Designing a minibinder against a Variovorax phasin domain

The target, a phasin domain-containing protein from Variovorax: MTRTSVLLTPSELQTSMRPLRAAAKALRVGVATEVQWDQVRSSVQAAQVVEQRVMPLGVSEHLQSAQTALQAIAQRAMATGAWRAAEIYLQEIDHIMTAVDLHEWQLLQLSAAEAQRYVPKPPIQTLCQPTSDVGQLQGVLA

The starting design, a 64-residue minibinder: DEIIERALAAVFSKFGSDLSDDEYAELKALVRKEAKGTKDDDEVSRIARIAYFSIAYKRRRRRQ

Backbone model:
Amino acid sequence: MTRTSVLLTPSELQTSMRPLRAAAKALRVGVATEVQWDQVRSSVQAAQVVEQRVMPLGVSEHLQSAQTALQAIAQRAMATGAWRAAEIYLQEIDHIMTAVDLHEWQLLQLSAAEAQRYVPKPPIQTLCQPTSDVGQLQGVLA
Amino acid sequence: DEIIERALAAVFSKFGSDLSDDEYAELKALVRKEAKGTKDDDEVSRIARIAYFSIAYKRRRRRQ
């Protein structure tokens, strides 16, 4: 693809980062859904892959700190056996926001082709196509 | 201005052992330029972190 030397446009970057920053804000204020938590977790994992395999900056420990914070949040959110939004500590917020900002910086540096590999991805359930019908197949396809 | 100094202090506390005096001066100048007129603490923190990553990466390329 001939666009590999071209960076994401500001609009492309904003489109990718907006849901991630919304999910991170929901974590910060203690109202995140499991889907939003997973969006942040997935993006931090992508950032770790970029750090380790594509463009090392020497900040892997900060990404690990964010992963550990996200795991602690999920443990608290699942304490009753079903997801409930959990309180979050200031240090956990600091780790997560550092990782989110780092991932944005990575996307600013990568070519558009590389960046598309690592941009925040939608939740898996939004990938279902409504083209199949339906009632008789849903139990089989699940 | 006070918001900018807090954001710089936080970045330096978390990452600053890797910066020379010249690199820290560059960080301060870049953050002051990019955060000019911004009053939101969270946005200034983002600007400062991203500026740090840019400077650290430039340094790393020069050293291989």
């Amino acid at each position: 693809m001939t666009r590999t030397s071209v960076l994401l446009t500001p609009s492309e970057l904003q489109t990718s980062m907006r849901p991630l920053r919304a999910a991170a804000k929901a974590l910060r204020v203690g109202v995140a859904t499991e889907v939003q938590w997973d969006q942040v977790r997935s993006s931090v994992q992508a950032a770790q892959v970029v750090e380790q395999r594509v463009m090392p900056l020497g900040v892997s420990e900060h990404l690990q700190s964010a992963q550990t914070a996200l795991q602690a949040i999920a443990q608290r959110a699942m304490a009753t056996g079903a997801w409930r939004a959990a309180e979050i500590y200031l240090q956990e917020i600091d780790h997560i926001m550092t990782a989110v900002d780092l991932h944005e910086w990575q996307l600013l540096q990568l070519s558009a082709a590389e960046a598309q590999r690592y941009v925040p991805k939608p939740p898996i359930q939004t990938l279902c196509q409504p083209t199949s019908d339906v009632g008789q197949l849903q139990g089989v396809l699940a | 201005d006070e918001i900018i100094e807090r954001a710089l202090a936080a970045v330096f506390s978390k990452f600053g052992s890797d910066l020379s005096d010249d690199e820290y001066a560059e960080l301060k100048a870049l953050v002051r330029k990019e955060a000019k007129g911004t009053k939101d603490d969270d946005e200034v923190s983002r600007i400062a972190r991203i500026a740090y990553f840019s400077i650290a990466y430039k340094r790393r390329r020069r050293r291989q």

The site is mostly helical. It includes an acidic stretch at target D94, D101 and E104, nonpolar side chains at target L102, W105 and L108, and a loop from target P56 to V59. The binder meets it with helices 1 and 3.

All structures here are computed, as is every verdict on whether binding rises, falls or holds; nothing is measured. Each trial mutates the best design so far, called the reference. Residues belong to the binder unless marked as the target's.

Trial 1. The F15E, R46M, S54V mutant should bind far less avidly than the reference. No reliable pose emerges, so only the old contacts can guide us. F15 rests on target H62 and T98, R46 pairs with target E104, and S54 hydrogen-bonds to target W105. Each replacement removes the chemistry behind its contact, and any could be responsible.

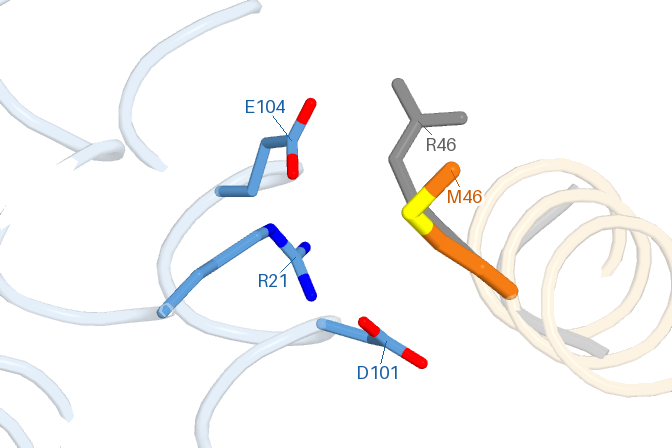
R46M laid onto the earlier pose near target R21, D101 and E104, with the old side chain gray, the new one orange and target residues blue. The close-ups each come from a single predicted structure, whose polar contacts are dashed; the text goes by what most predictions agree on, which may be fewer bonds.

Trial 2. The K14V, F15L, R60M variant is predicted to bind about as well as the reference. L15 keeps the phenylalanine's partners. V14 and R49 lack the earlier salt bridges to target D94, and M60 loses the hydrogen bond to the target P56 backbone. These polar links appear dispensable here.

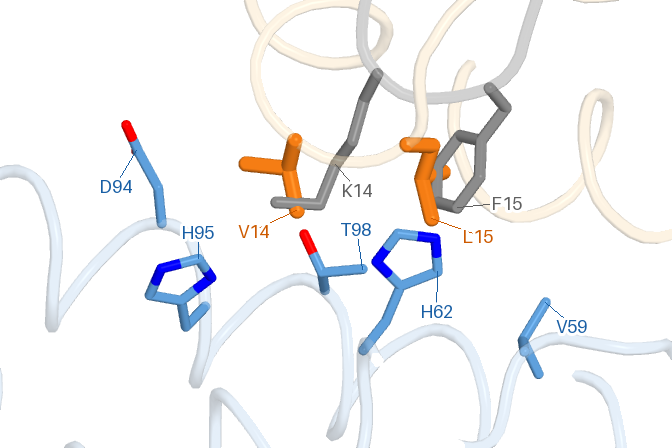
K14V and F15L with target H62, D94, H95 and T98.

Trial 3. When I50F, S54D and Y57L are introduced, predicted binding improves. Isoleucine 50 touches target E104 and W105, while the broader phenylalanine also reaches target D101 and L108. D54 keeps the hydrogen bond to target W105, and L57 stays on target L57 and W105 but leaves target M55. Wider nonpolar coverage plausibly helps, though no mutation is isolated. This variant becomes the reference.

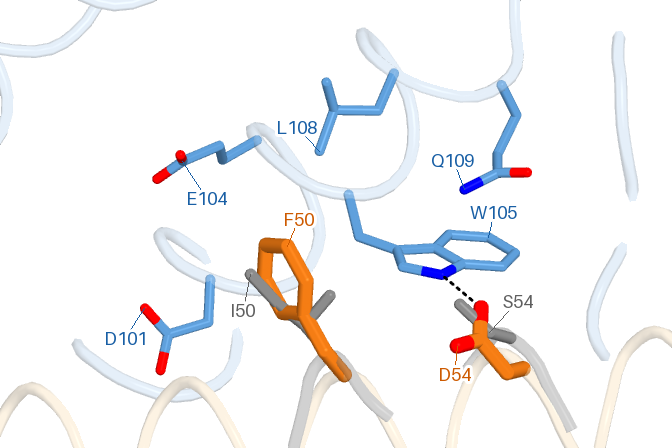
I50F and S54D with target D101, E104, W105 and L108.

Trial 4. Against the reference, the S13R, D54N, R60Q variant roughly ties on predicted affinity. Position 13 has no lasting target contact either way. N54 still hydrogen-bonds to target W105, suggesting that this contact needs no charge. Q60 only grazes the target loop that arginine hydrogen-bonds to, at little apparent cost.

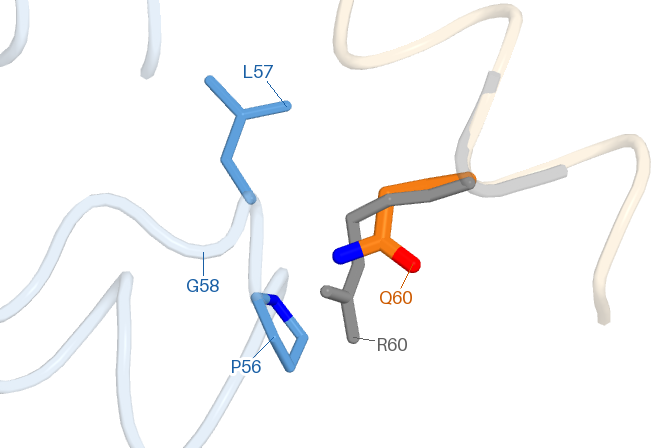
R60Q with target P56, L57 and G58.

Trial 5. The D1N, K14R, L19M variant is predicted to be a better binder than the reference. Positions 1 and 19 stay clear of the target. Lysine 14 already pairs with target D94 and hydrogen-bonds to target H95; arginine, with more donor groups, keeps both and adds hydrogen bonds to target H62 and T98. That network may explain the gain, although the other two mutations could contribute. All three are carried into the new reference.

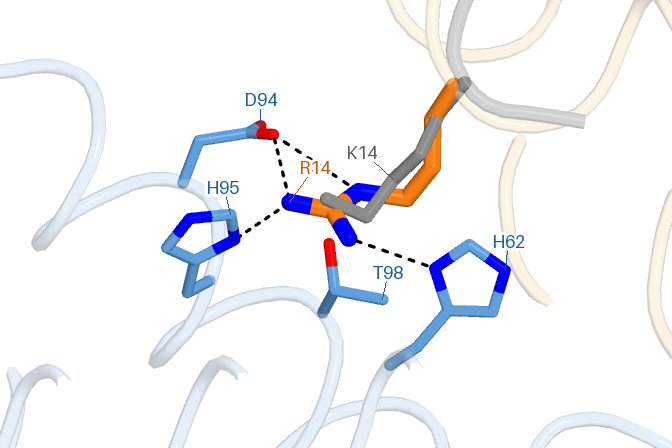
K14R with target H62, D94, H95 and T98.

Trial 6. A10G, E34L and R60K leave predicted binding essentially unchanged. Positions 10 and 34, in helices 1 and 2, lie outside the interface. K60 touches target P56 without arginine's backbone hydrogen bond, which again looks optional.

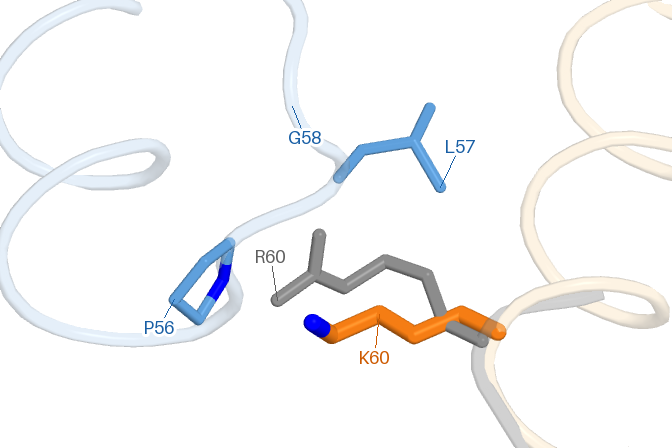
R60K with target P56, L57 and G58.

Trial 7. The F15Y, S45R, L57I mutant should bind much less avidly than the reference. Y15 still lies against target H62, R45 gives up serine's marginal contact with target D101, and I57 keeps leucine's partners while adding target M55. These small shifts do not explain so large a loss.

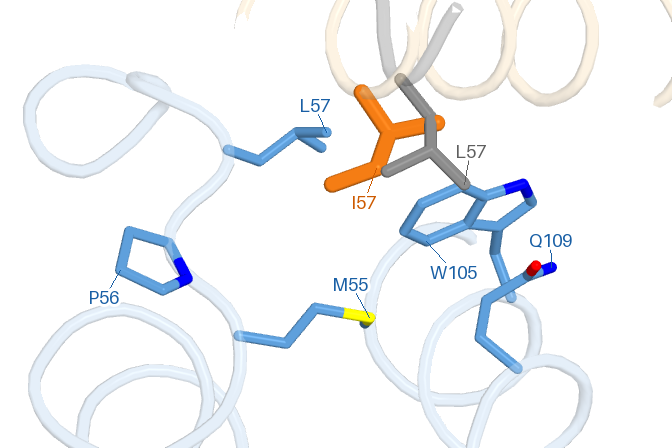
L57I with target M55, L57 and W105.

Trial 8. The R49E, F50E, R60W variant is predicted to be a far weaker binder than the reference. The model cannot place it with confidence. In the reference, R49 forms salt bridges with target D94 and D101, and F50 covers target D101, E104, W105 and L108. Two glutamates would face that acidic stretch, so repulsion is a likely cause. W60 also replaces the arginine at the target loop.

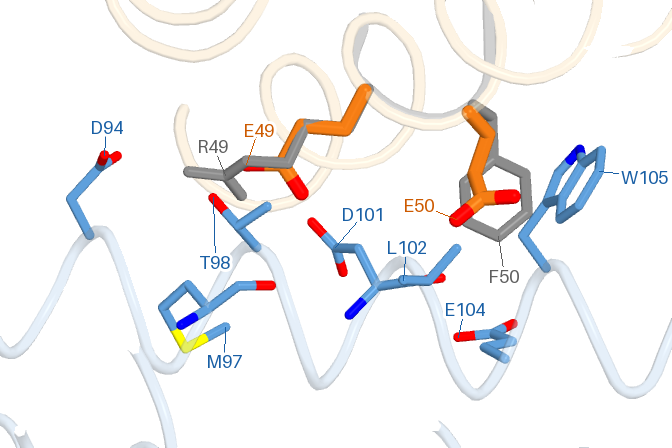
R49E and F50E laid onto the earlier pose near target D94, D101, E104 and W105.

Trial 9. When R46N, F53W and L57F are introduced, predicted binding weakens greatly. No dependable pose remains. R46 ordinarily lies against target D101, while F53 and L57 share target L57 and W105. Enlarging both neighbors may crowd this patch, and N46 removes a positive charge beside the target's acids.

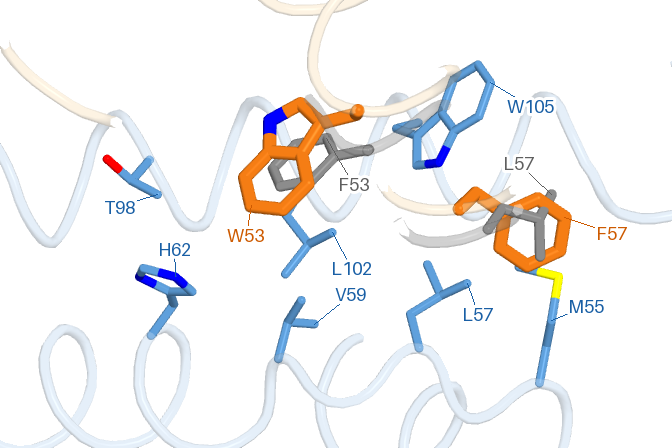
F53W and L57F with target L57, L102 and W105.

Trial 10. Against the reference, the R14K, S45L, F50L variant about ties on predicted affinity. K14 gives up the hydrogen bonds to target H62 and T98, and L45 makes no lasting contact. L50 retains only target D101 and W105, while F53 picks up target D101. The tie cautions against crediting the earlier gains to R14 or F50 alone.

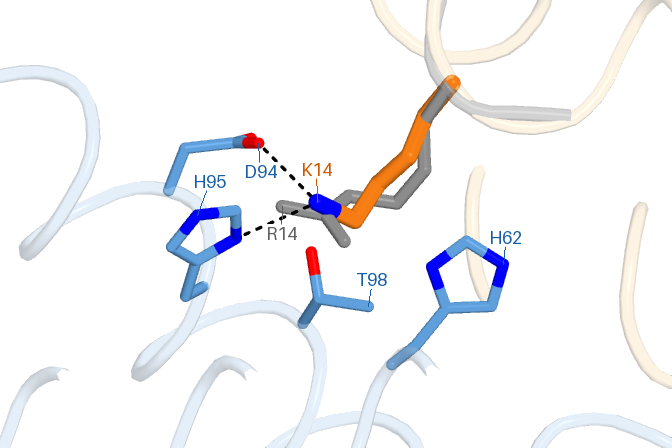
R14K with target H62, D94, H95 and T98.

Trial 11. The F50Y, F53L, D54G variant is predicted to be a much worse binder than the reference. Its placement is uncertain. All three original residues contact target W105. Glycine removes the side-chain hydrogen bond and may loosen helix 3, tyrosine adds a hydroxyl to accommodate, and leucine reshapes the packing. Their effects cannot be separated.

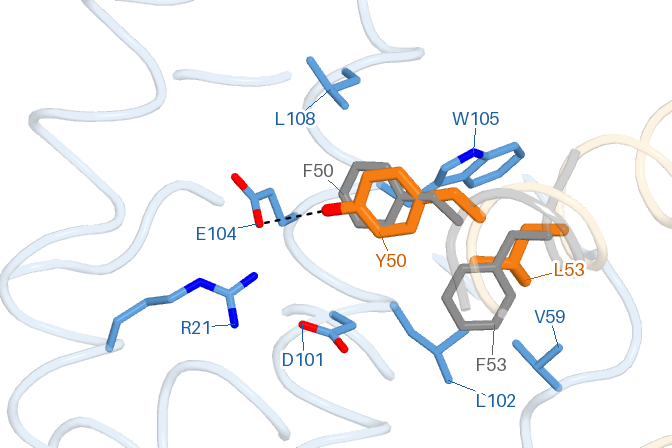
F50Y and F53L with target L102, W105 and L108.

Trial 12. S45W, F50R and A56R sharply weaken predicted binding. W45, like serine, only brushes target D101. R50 merely skims target W105 and L108, where phenylalanine sits firmly, and R14 loses its contacts with target T98 and its packing on target H62. R56 adds hydrogen bonds to the backbone of target L57 and G58, but these apparently cannot offset the losses.

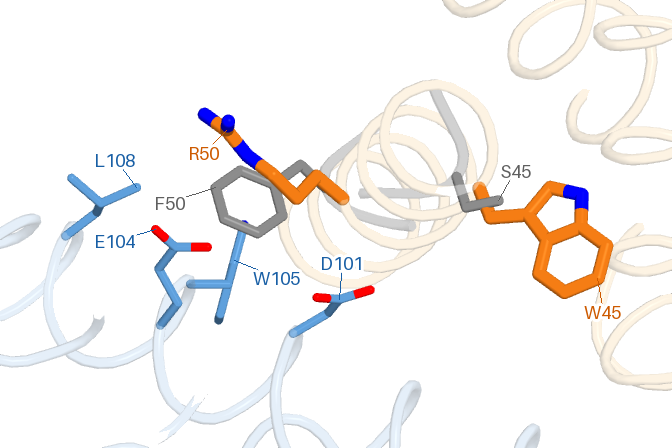
F50R and S45W with target D101, E104, W105 and L108.

Trial 13. The R49H, F50R, F53S mutant should bind far less avidly than the reference. No trustworthy pose is found. Histidine is short and mostly neutral, a poor substitute for an arginine spanning target D94 and D101. The other two mutations remove both aromatic rings from target W105, so polar and nonpolar contacts probably suffer together.

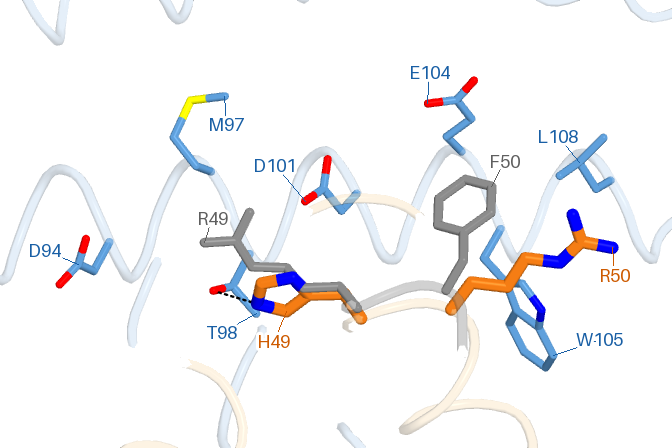
R49H and F50R with target D94, D101 and W105.

Trial 14. The F53W, A56M, L57I variant is predicted to be a weaker binder than the reference. M56 and I57 keep their predecessors' partners. W53 reaches further than phenylalanine, adding target T98 and D101 and a hydrogen bond to target H62. Meanwhile R14 loses its packing on target H62 and its hydrogen bond to target H95, so the larger ring may gain contacts at its expense.

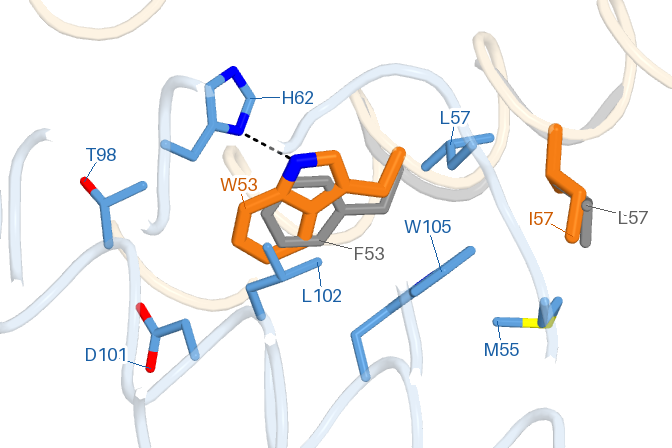
F53W and L57I with target L57, H62, T98 and W105.

Trial 15. When R14M, F53A and L57M are introduced, predicted binding is left essentially unchanged. M14 lies along arginine's partners without the polar bonds, and R49 loses its salt bridge to target D94. A53 keeps only target W105, while M57 adds target M55. The flexible methionines may compensate, but the contacts do not readily explain why losing the ring costs so little.

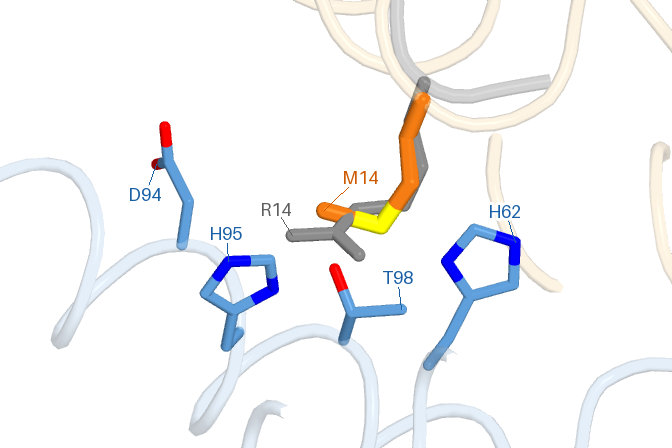
R14M with target H62, D94, H95 and T98.

Trial 16. Against the reference, the R14F, D42S, R60E variant loses on predicted affinity. F14 touches the same target residues as arginine without polar bonds, and R49 again parts from target D94. S42 drops the salt bridge to target R28, and E60 keeps only target L57. Since earlier ties tolerate similar losses at 14, 49 and 60, suspicion falls on the missing R28 bridge, the rigid ring at 14 or the negative charge at 60.

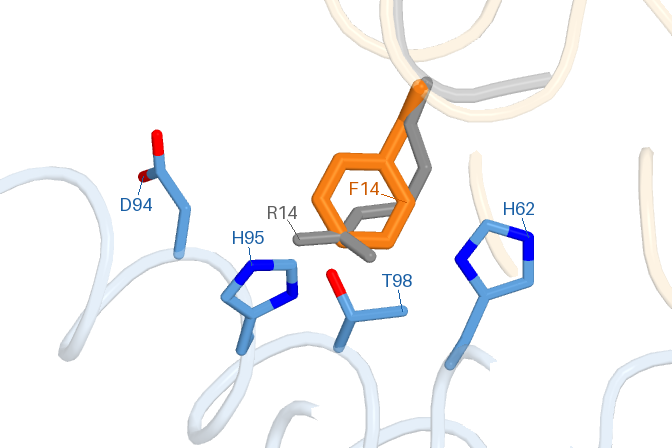
R14F with target H62, D94, H95 and T98.

Trial 17. The F15M, F53I, A56Q variant is predicted to be a far worse binder than the reference. It yields no convincing pose. The mutations alter the contact of F15 with target H62 and those of F53 and A56 with target L57. Because alanine is tolerated at 53 in trial 15, ring loss there is an incomplete explanation; isoleucine's branching or either other mutation may matter.

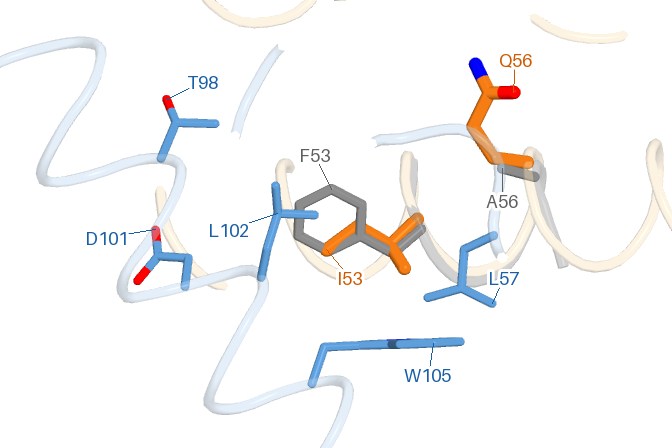
F53I and A56Q with target L57, L102 and W105.

The best design overall comes from trial 5. It carries D1N, K14R, L19M, I50F, S54D and Y57L, has a confidently modelled interface, and is predicted to bind better than the start.

Its sequence: NEIIERALAAVFSRFGSDMSDDEYAELKALVRKEAKGTKDDDEVSRIARFAYFDIALKRRRRRQ

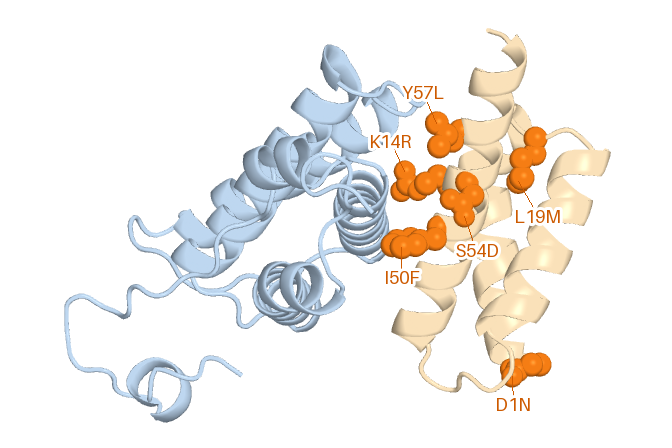
The final complex, with the target pale blue, the binder pale orange and side chains that differ from the start as orange spheres.

What does this target want? The predictions favor a helix 3 that matches both its charged and its nonpolar surfaces. R46 and R49 face the acidic stretch around target D101, and D42 pairs with target R28. Every variant replacing one of these fares worse, though always alongside other mutations.

Around target W105, the predictions favor phenylalanine or leucine at 50, leucine or methionine at 57, and a small hydrogen-bonding side chain at 54. Phenylalanine suits 53, although alanine passes in one combination. On helix 1, arginine at 14 makes the richest network with target H62, D94, H95 and T98, but lysine and methionine also appear in ties, as does leucine in place of F15. Position 60 accepts arginine, lysine, glutamine or methionine.

The changes to avoid, each seen only in combinations predicted to lose, are charge at 50, loss of arginine at 46 or 49, tryptophan at 53, isoleucine at 57 and larger replacements for A56.